Varying a nanobody against the cytochrome c oxidase copper chaperone

The most distinctive residue at this site was a glutamate near the start of a helix, which the starting nanobody surrounded with a tyrosine, two leucines, a lysine and a glutamate of its own. It belonged to the target, the cytochrome c oxidase copper chaperone. Nothing was measured in a lab: the structures were computed, and each effect was judged from a prediction model's interface score.

Target: MSTLSAASLESSAGTGSTEQKKPLKPCCACPETKKVRDACIIEKGEEKCTDLIEAHKECMRALGFKI

Starting nanobody: QVQLQESGGGLVQPGGSLRLSCAASGSTSNIIMMGWYRQDPGKGRELVALILAGGRAVYAGSVKGRFTISRDNAKNTVYLEMSSLKPEDTAVYYCNAKKLIEPGVALEFWGQGTQVTVSS

Predicted structure:
Amino acid sequence: MSTLSAASLESSAGTGSTEQKKPLKPCCACPETKKVRDACIIEKGEEKCTDLIEAHKECMRALGFKI
Amino acid sequence: QVQLQESGGGLVQPGGSLRLSCAASGSTSNIIMMGWYRQDPGKGRELVALILAGGRAVYAGSVKGRFTISRDNAKNTVYLEMSSLKPEDTAVYYCNAKKLIEPGVALEFWGQGTQVTVSS
């Protein structure tokens, strides 16, 4: 494939779309907030991580889990 | 369905500041969170910051106190204000959005990424 083919890649497609996700289990939902919550708890103890605990719960509720 | 467009990246000196923007367009109803991730070559994407639909923000420990995420609901745009930038903040920054389509089921959308380079 030539460099001209790369230049003509002015890109037939946009970008930024993602695949439809499978249903999530409560154990595995919201990995981002879970990771930050867990790191805080390990470092500072649970009592100093209330904001991050609430953030994870809020994320879980936004996905429709009853927490 | 949802298109995410990042802007604001660039080259900056250590200690400098940048503001990233991510505009969402298309079918933007039921977006329950938006955020920023970054990726070094050869590594997975790491969370930088996210903002929930209710306005609560969450930050990675390495950026807390230096970065601020915010959202303009009227424009469907999130911002990342980056200050006190360090060489280790150098990465491609990606915008991410999650849209709820039914309980327990969400679609995830990524932007194309914007390069941030912190170098003296």
């Amino acid at each position: 494939m030539s460099t001209l083919s790369a230049a003509s890649l002015e890109s037939s497609a946009g970008t930024g779309s993602t695949e439809q996700k499978k249903p999530l289990k409560p154990c595995c939902a919201c990995p981002e907030t879970k990771k930050v919550r867990d790191a805080c708890i390990i470092e500072k103890g649970e009592e100093k991580c209330t904001d991050l605990i609430e953030a994870h719960k809020e994320c879980m509720r936004a996905l429709g889990f009853k927490i | 369905q949802v298109q995410l467009q990042e802007s604001g990246g660039g080259l900056v000196q250590p200690g400098g500041s940048l503001r990233l923007s991510c505009a969402a367009s298309g079918s933007t109803s039921n977006i329950i969170m938006m955020g920023w991730y970054r990726q070094d070559p050869g590594k997975g994407r790491e969370l930088v910051a996210l903002i929930l639909a209710g306005g609560r923000a969450v930050y990675a420990g390495s950026v807390k106190g230096r970065f601020t995420i915010s959202r303009d609901n009227a424009k469907n745009t999130v911002y990342l204000e980056m200050s006190s930038l360090k060489p280790e903040d150098t990465a491609v920054y990606y915008c991410n959005a999650k849209k709820l389509i039914e309980p327990g089921v969400a679609l995830e959308f990524w932007g194309q990424g914007t390069q941030v380079t912190v170098s003296s």

Numbering is sequential along each chain, with no antibody scheme. That glutamate was the target's E32. Nearby, the binder's CDR1 and CDR2 lay against a target helix running from D51 to L63, while CDR3 reached the loops around L24 and F65. Every change below was made in the binder, starting from the best design so far, which I call the working design.

The first variant was R56F/F109T. R56, in CDR2, had lain against the target's E54, A55 and E58 and formed a salt bridge with E58, while F109 in CDR3 only grazed the target's T18. The pair was inferior by the score, and the model could not place the binder with confidence. Removing a positive charge from an acidic surface was a plausible cause, though F109T could have contributed.

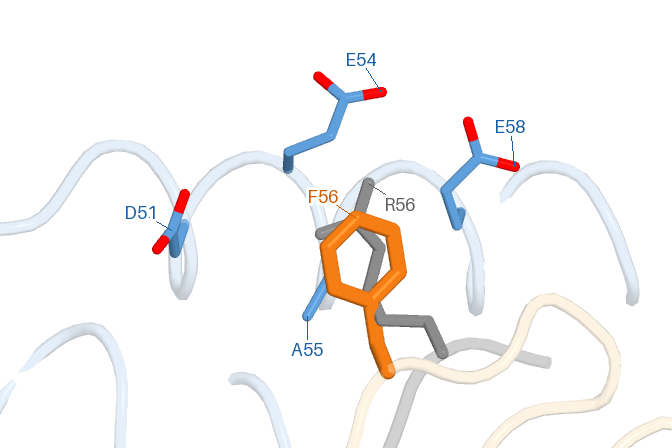
R56F near the target's D51, E54, A55 and E58, with the old side chain gray, the new one orange and target residues blue. Only one of the repeated predictions is pictured each time, with dashes for its possible hydrogen bonds; some don't hold up in repeat predictions, and the text doesn't count them.

R56K/G104W shortened the same arginine and replaced a CDR3 glycine whose backbone hydrogen-bonded to the backbones of the target's L24 and L63. The score was essentially unchanged, so neither change was kept. K56 still lay against the helix but lacked the salt bridge. W104 kept the backbone bonds and added packing on the target's P23, G64 and F65, and the binder's V105 reached the target's K21. A loss at one position may have offset a gain at the other.

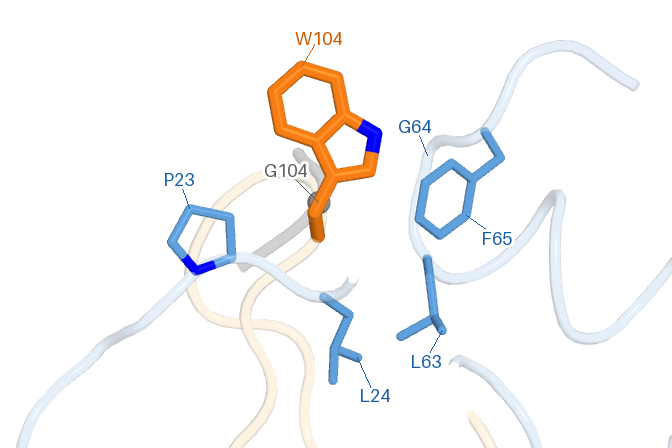
G104W with the target's P23, L24, L63, G64 and F65.

R56E/L107F reversed the charge that had paired with the target's E58 and altered a CDR3 leucine that only brushed the target's E19, Q20 and K21. This was a predicted loss, with no reliable pose to inspect. A glutamate facing the target's E54 and E58 would be expected to repel them, although L107F was never tested separately.

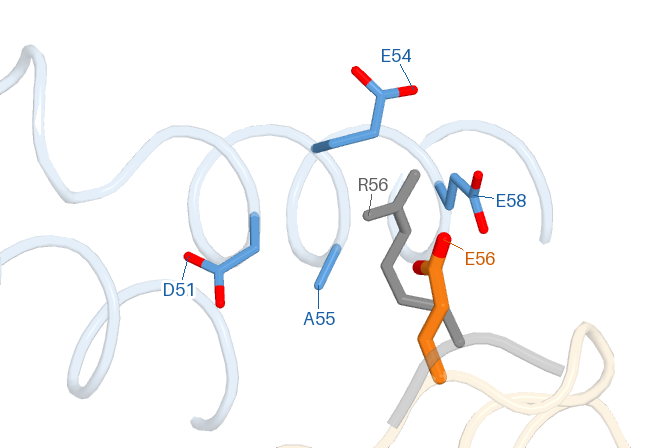
R56E beside the target's D51, E54, A55 and E58.

In L52E/R56Y, both changes fell in CDR2, where the binder's L52 had rested on the target's A55, E58 and C59 next to the R56 salt bridge. The variant was inferior by the score, and its placement was uncertain. It probably suffered from putting an acid on a partly nonpolar patch, from losing the arginine, or from both.

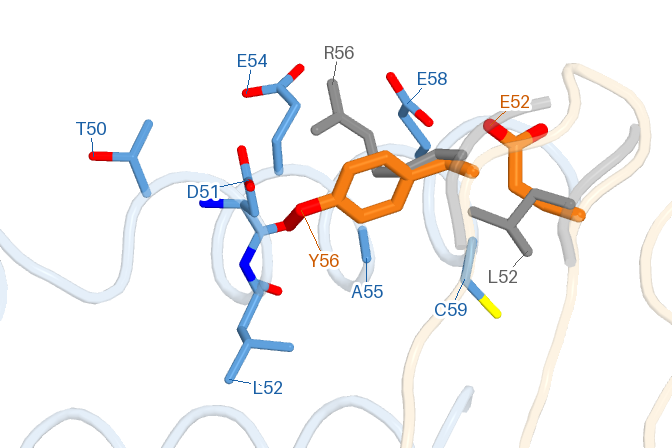
L52E/R56Y along the target's D51, E54, A55, E58 and C59.

L52Y/G54Y put tyrosines in place of that leucine and of a CDR2 glycine that scarcely met the target's E58. A predicted loss followed, and the model settled on no dependable complex. Two rings may have crowded the helix, but there were no contacts to confirm that.

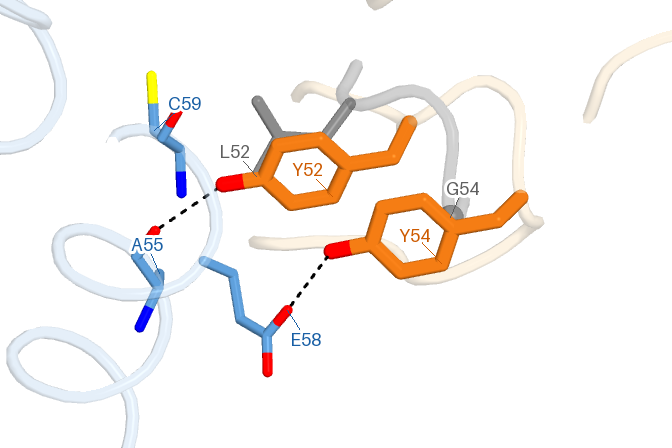
L52Y/G54Y near the target's A55, E58 and C59.

G104A added just a methyl group to the glycine bonded to the target's L24 and L63. The score stayed about level, and the glycine remained. Alanine preserved both backbone bonds and touched the target's F65, while the binder's L47 lost contact with the target's E32. The position evidently had room for a side chain, though a methyl added little.

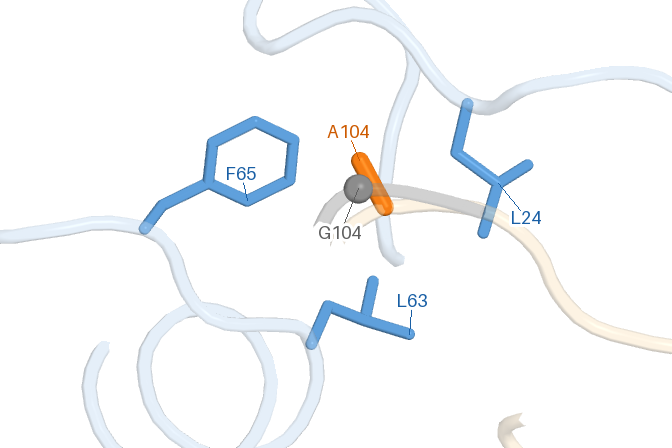
G104A with the target's L24, L63 and F65.

L52M exchanged the leucine on the target's A55, E58 and C59 for a more flexible nonpolar residue. It brought neither a predicted gain nor a loss and was not adopted. Methionine touched the same residues, suggesting that either medium-sized hydrophobic side chain could cover this patch.

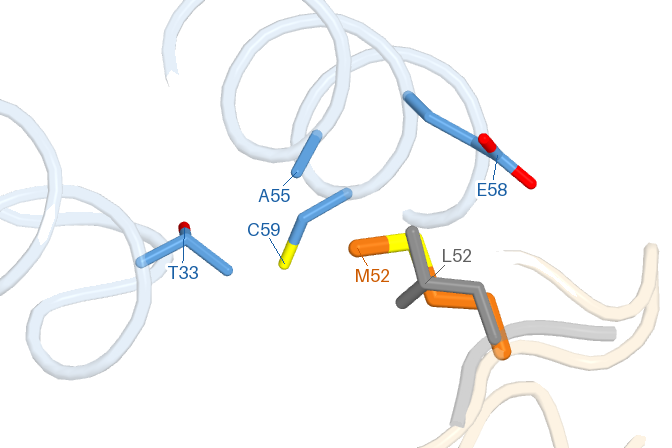
L52M beside the target's T33, A55, E58 and C59.

G104Y placed a phenol ring on the glycine that had held the target's L24 and L63 through its backbone. This variant was far superior by the score and became the working design. Y104 retained those bonds and packed on the target's P23, G64 and F65. The pose also shifted, bringing the binder's V58 onto the target's L52 and taking the binder's L47 off the target's E32. Rings stack well against proline and phenylalanine, which likely helped. Tryptophan had reached the same residues without a net gain, but it had been paired with R56K.

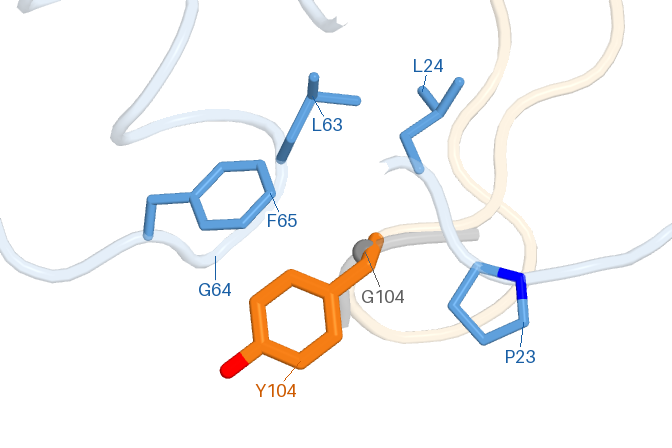
G104Y among the target's P23, L24, L63, G64 and F65.

Next came M33Y/K98R. M33 in CDR1 was by then only just touching the target's C59, and K98 in CDR3 had a salt bridge with the target's E32. The result was a predicted gain, and both changes were carried forward. Y33 packed on C59, and R98 exchanged the salt bridge for a hydrogen bond to the backbone of the target's A29. The binder's V105 lost its contact with the target's P23. Better filling near C59 or arginine's longer reach could have been responsible.

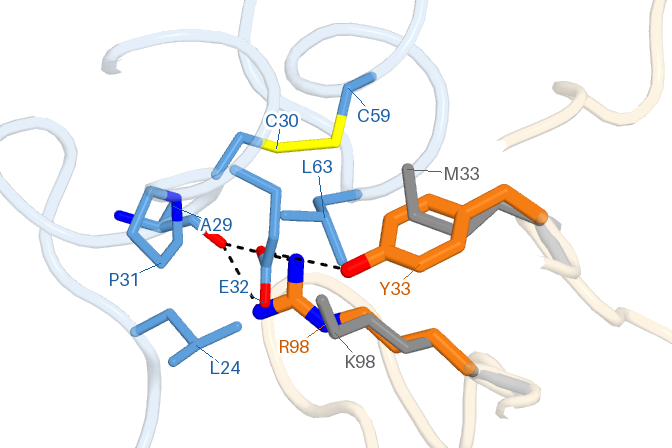
M33Y/K98R near the target's A29, E32, C59 and L63, with the old binder laid onto the new pose.

R56W/Y104L replaced an arginine that now bridged the target's D51 as well as E58, and a tyrosine that now also hydrogen-bonded to the backbone of the target's G64. The predicted loss was large. Both new residues still packed on their patches, but the salt bridges and the G64 bond were gone. The binder's L50 and V58 also left the target's T33 and L52, respectively, while its I101 met the target's K21. Nonpolar bulk apparently could not replace the polar interactions.

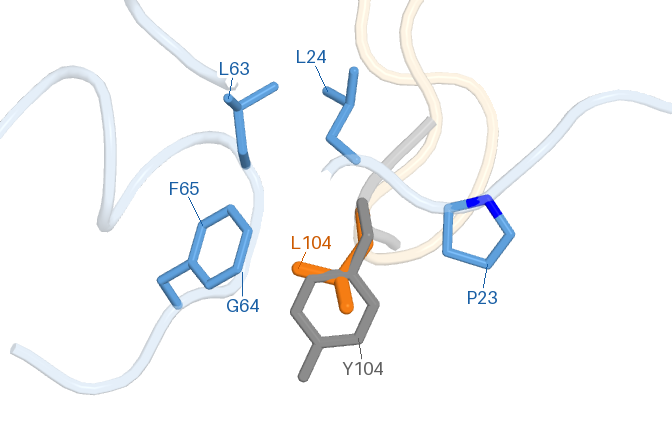
Y104L with the target's P23, L24, L63, G64 and F65.

Y33H/L52P changed both of the binder residues resting on the target's C59, of which the leucine also covered A55 and E58. By the score it was far inferior. Neither new residue kept a steady contact, and the binder's L50 and V58 lost packing too, while R56 moved its packing from the target's E58 to D51. Histidine may have been too short, and proline may have distorted CDR2.

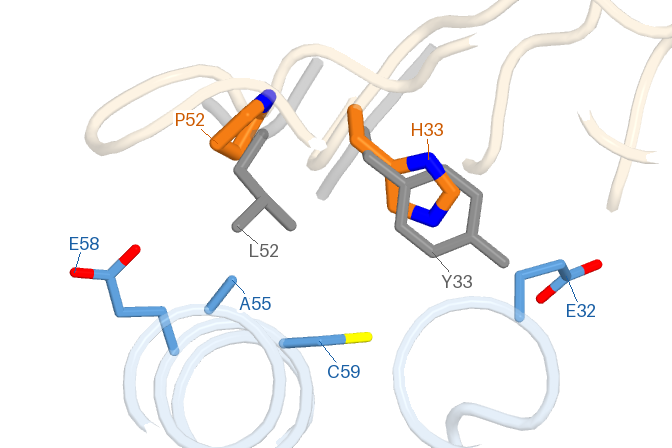
Y33H/L52P near the target's E32, A55, E58 and C59.

Y33R/Y104G removed the ring on the target's C59 and the ring on its P23, G64 and F65. This gave a large predicted loss. R33 formed a salt bridge with the target's E32, and G104 kept only its backbone bonds. A few contacts appeared elsewhere, but the binder's L50, L52 and R56 each lost some packing. The new charge pair seemingly could not compensate for so much lost surface.

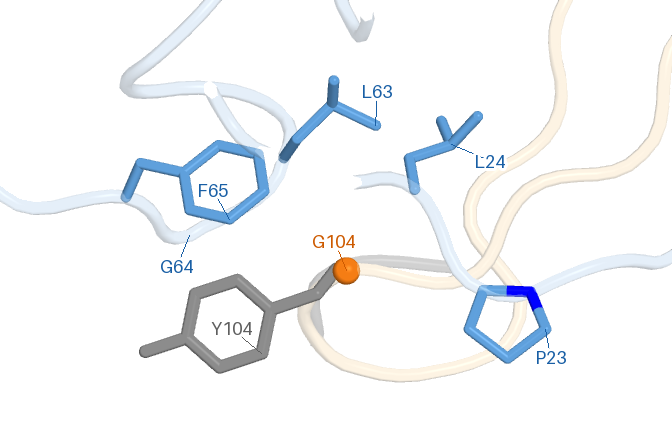
Y104G beside the target's P23, L24, L63, G64 and F65.

L50F/R56S enlarged the CDR2 leucine on the target's T33 and shortened the arginine bridging its D51 and E58. The variant proved far inferior by the score. F50 touched the target's E32 and T33, and both S56 and the binder's G54 backbone hydrogen-bonded to E58. However, the salt bridges and the V58 contact with the target's L52 disappeared. Serine probably lacked the reach and charge for this surface, though the phenylalanine may also have hurt.

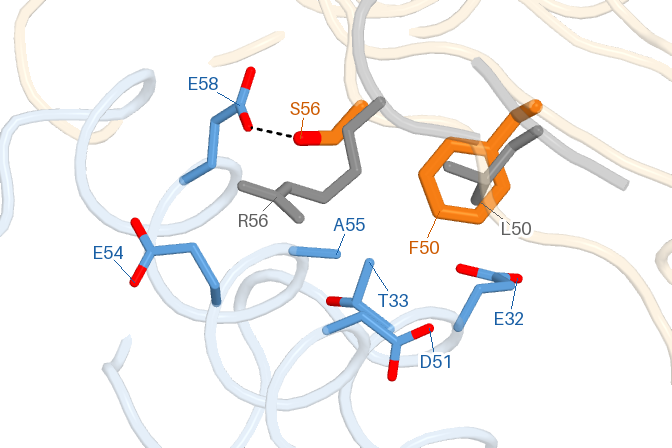
L50F/R56S with the target's E32, T33, D51, E54, A55 and E58.

R56Q/Y104F took away the charge facing the target's D51 and E58 and the hydroxyl from the tyrosine bonded to its G64. The outcome was a predicted loss. Q56 touched the target's A55 and hydrogen-bonded to the D51 backbone, while F104 kept the ring packing without the G64 bond. Either the missing salt bridges or the missing hydroxyl could have explained it.

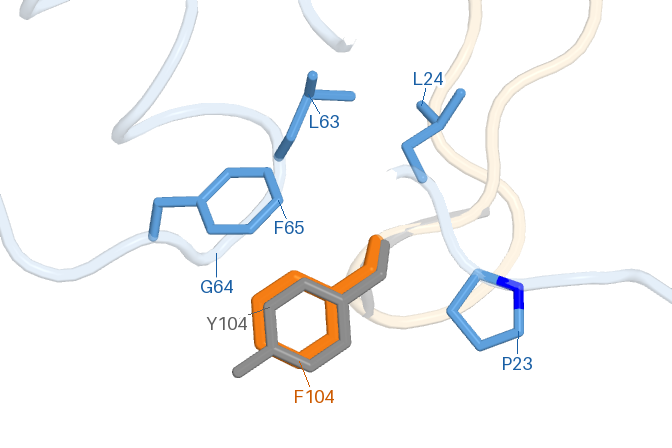
Y104F among the target's P23, L24, L63, G64 and F65, with the old binder laid onto the new pose.

Y104G was then tried alone, stripping the side chain from the target's P23, G64 and F65. It was inferior by the score. The backbone bonds to the target's L24 and L63 survived, but the packing and the G64 bond did not. As a single change, it showed that the tyrosine side chain itself contributed to the prediction.

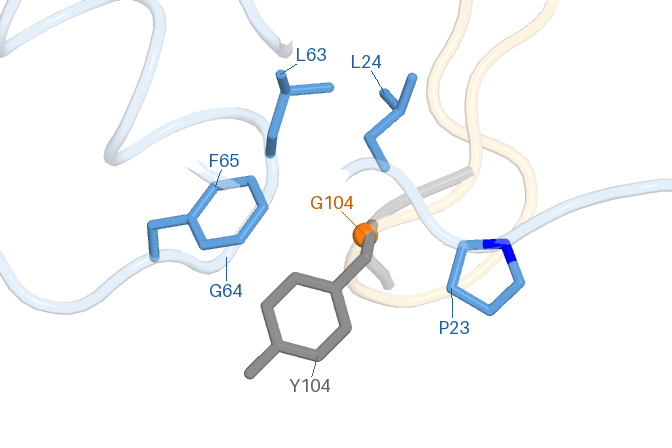
Y104G next to the target's P23, L24, L63, G64 and F65.

L100I/Y104S altered the CDR3 leucine on the target's L63 along with the tyrosine on its P23, G64 and F65. A large predicted loss resulted. I100 still touched L63. S104 kept the backbone bonds but packed only on F65, and the binder's V105 moved against P23. Losing the ring likely mattered, but the contacts did not explain why the loss was larger than with glycine alone.

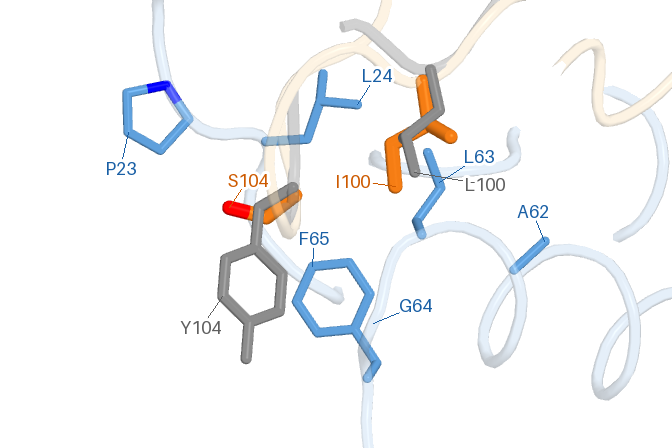
L100I/Y104S near the target's P23, L24, L63, G64 and F65.

G54S/E108R changed a CDR2 glycine and a CDR3 glutamate, neither of which had a steady target contact in the working design. The pair was superior by the score and was carried forward. S54 hydrogen-bonded to the target's E58 through both backbone and side chain, although R56 stopped packing on that residue. R108 formed salt bridges with the target's E19 and E32, plus a backbone hydrogen bond to E19. The binder's L50 and L107 also gained packing on E32 and E19, respectively. In the starting design E108 had sat close to the like-charged E32, so the charge reversal made chemical sense, but its share could not be separated from the serine's.

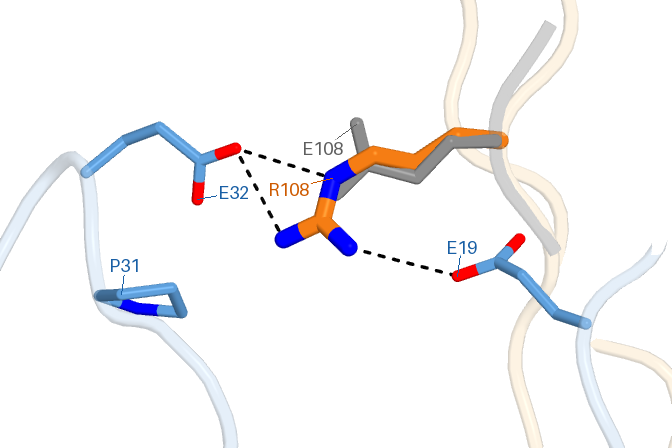
E108R with the target's E19, P31 and E32.

Y33R/V105G replaced a tyrosine that now hydrogen-bonded to the target's E32 while packing on C59, and a CDR3 valine resting on the target's K21. The predicted loss was large, and no trustworthy pose emerged. Arginine may have fitted poorly where the ring had been, or glycine may have loosened the loop beside Y104.

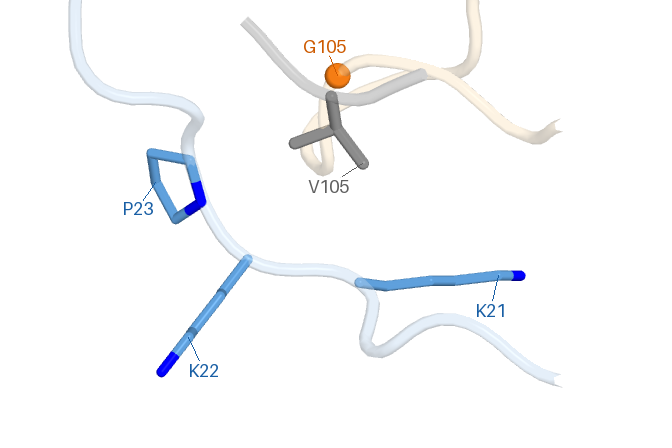
V105G near the target's K21, K22 and P23, with the variant laid onto the earlier design's pose.

The best design overall carried M33Y/G54S/K98R/G104Y/E108R. It was far superior to the start by the score, and its interface was predicted with confidence.

Final nanobody: QVQLQESGGGLVQPGGSLRLSCAASGSTSNIIYMGWYRQDPGKGRELVALILASGRAVYAGSVKGRFTISRDNAKNTVYLEMSSLKPEDTAVYYCNARKLIEPYVALRFWGQGTQVTVSS

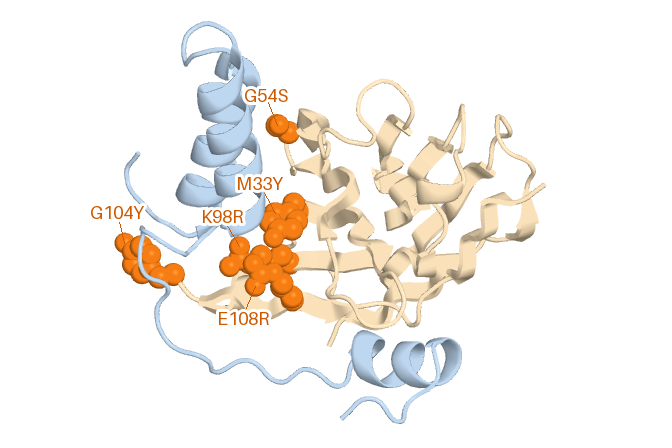
The whole final complex, with the target pale blue, the binder pale orange and side chains that differ from the start as orange spheres.

For this target, the predictions most clearly favored tyrosine at binder position 104, with its ring on the target's P23, G64 and F65 and its backbone bonded to L24 and L63. Small residues there gave up most of that packing. They also favored positive charge toward the target's acids, with R56 facing D51 and E58 and R108 facing E19 and E32. Every variant with a neutral or acidic residue at 56 was a predicted loss, although each carried a second change.

Between those regions, the predictions favored Y33 and a leucine or methionine at binder position 52 over the target's C59, supported by the binder's I32 and L100 on the target's L63. S54 and R98 supplied hydrogen bonds, but like Y33 and R108 they were only introduced in pairs. The choices to avoid, on the evidence of paired changes, were glutamate, tyrosine or proline at binder position 52, and histidine or arginine at 33.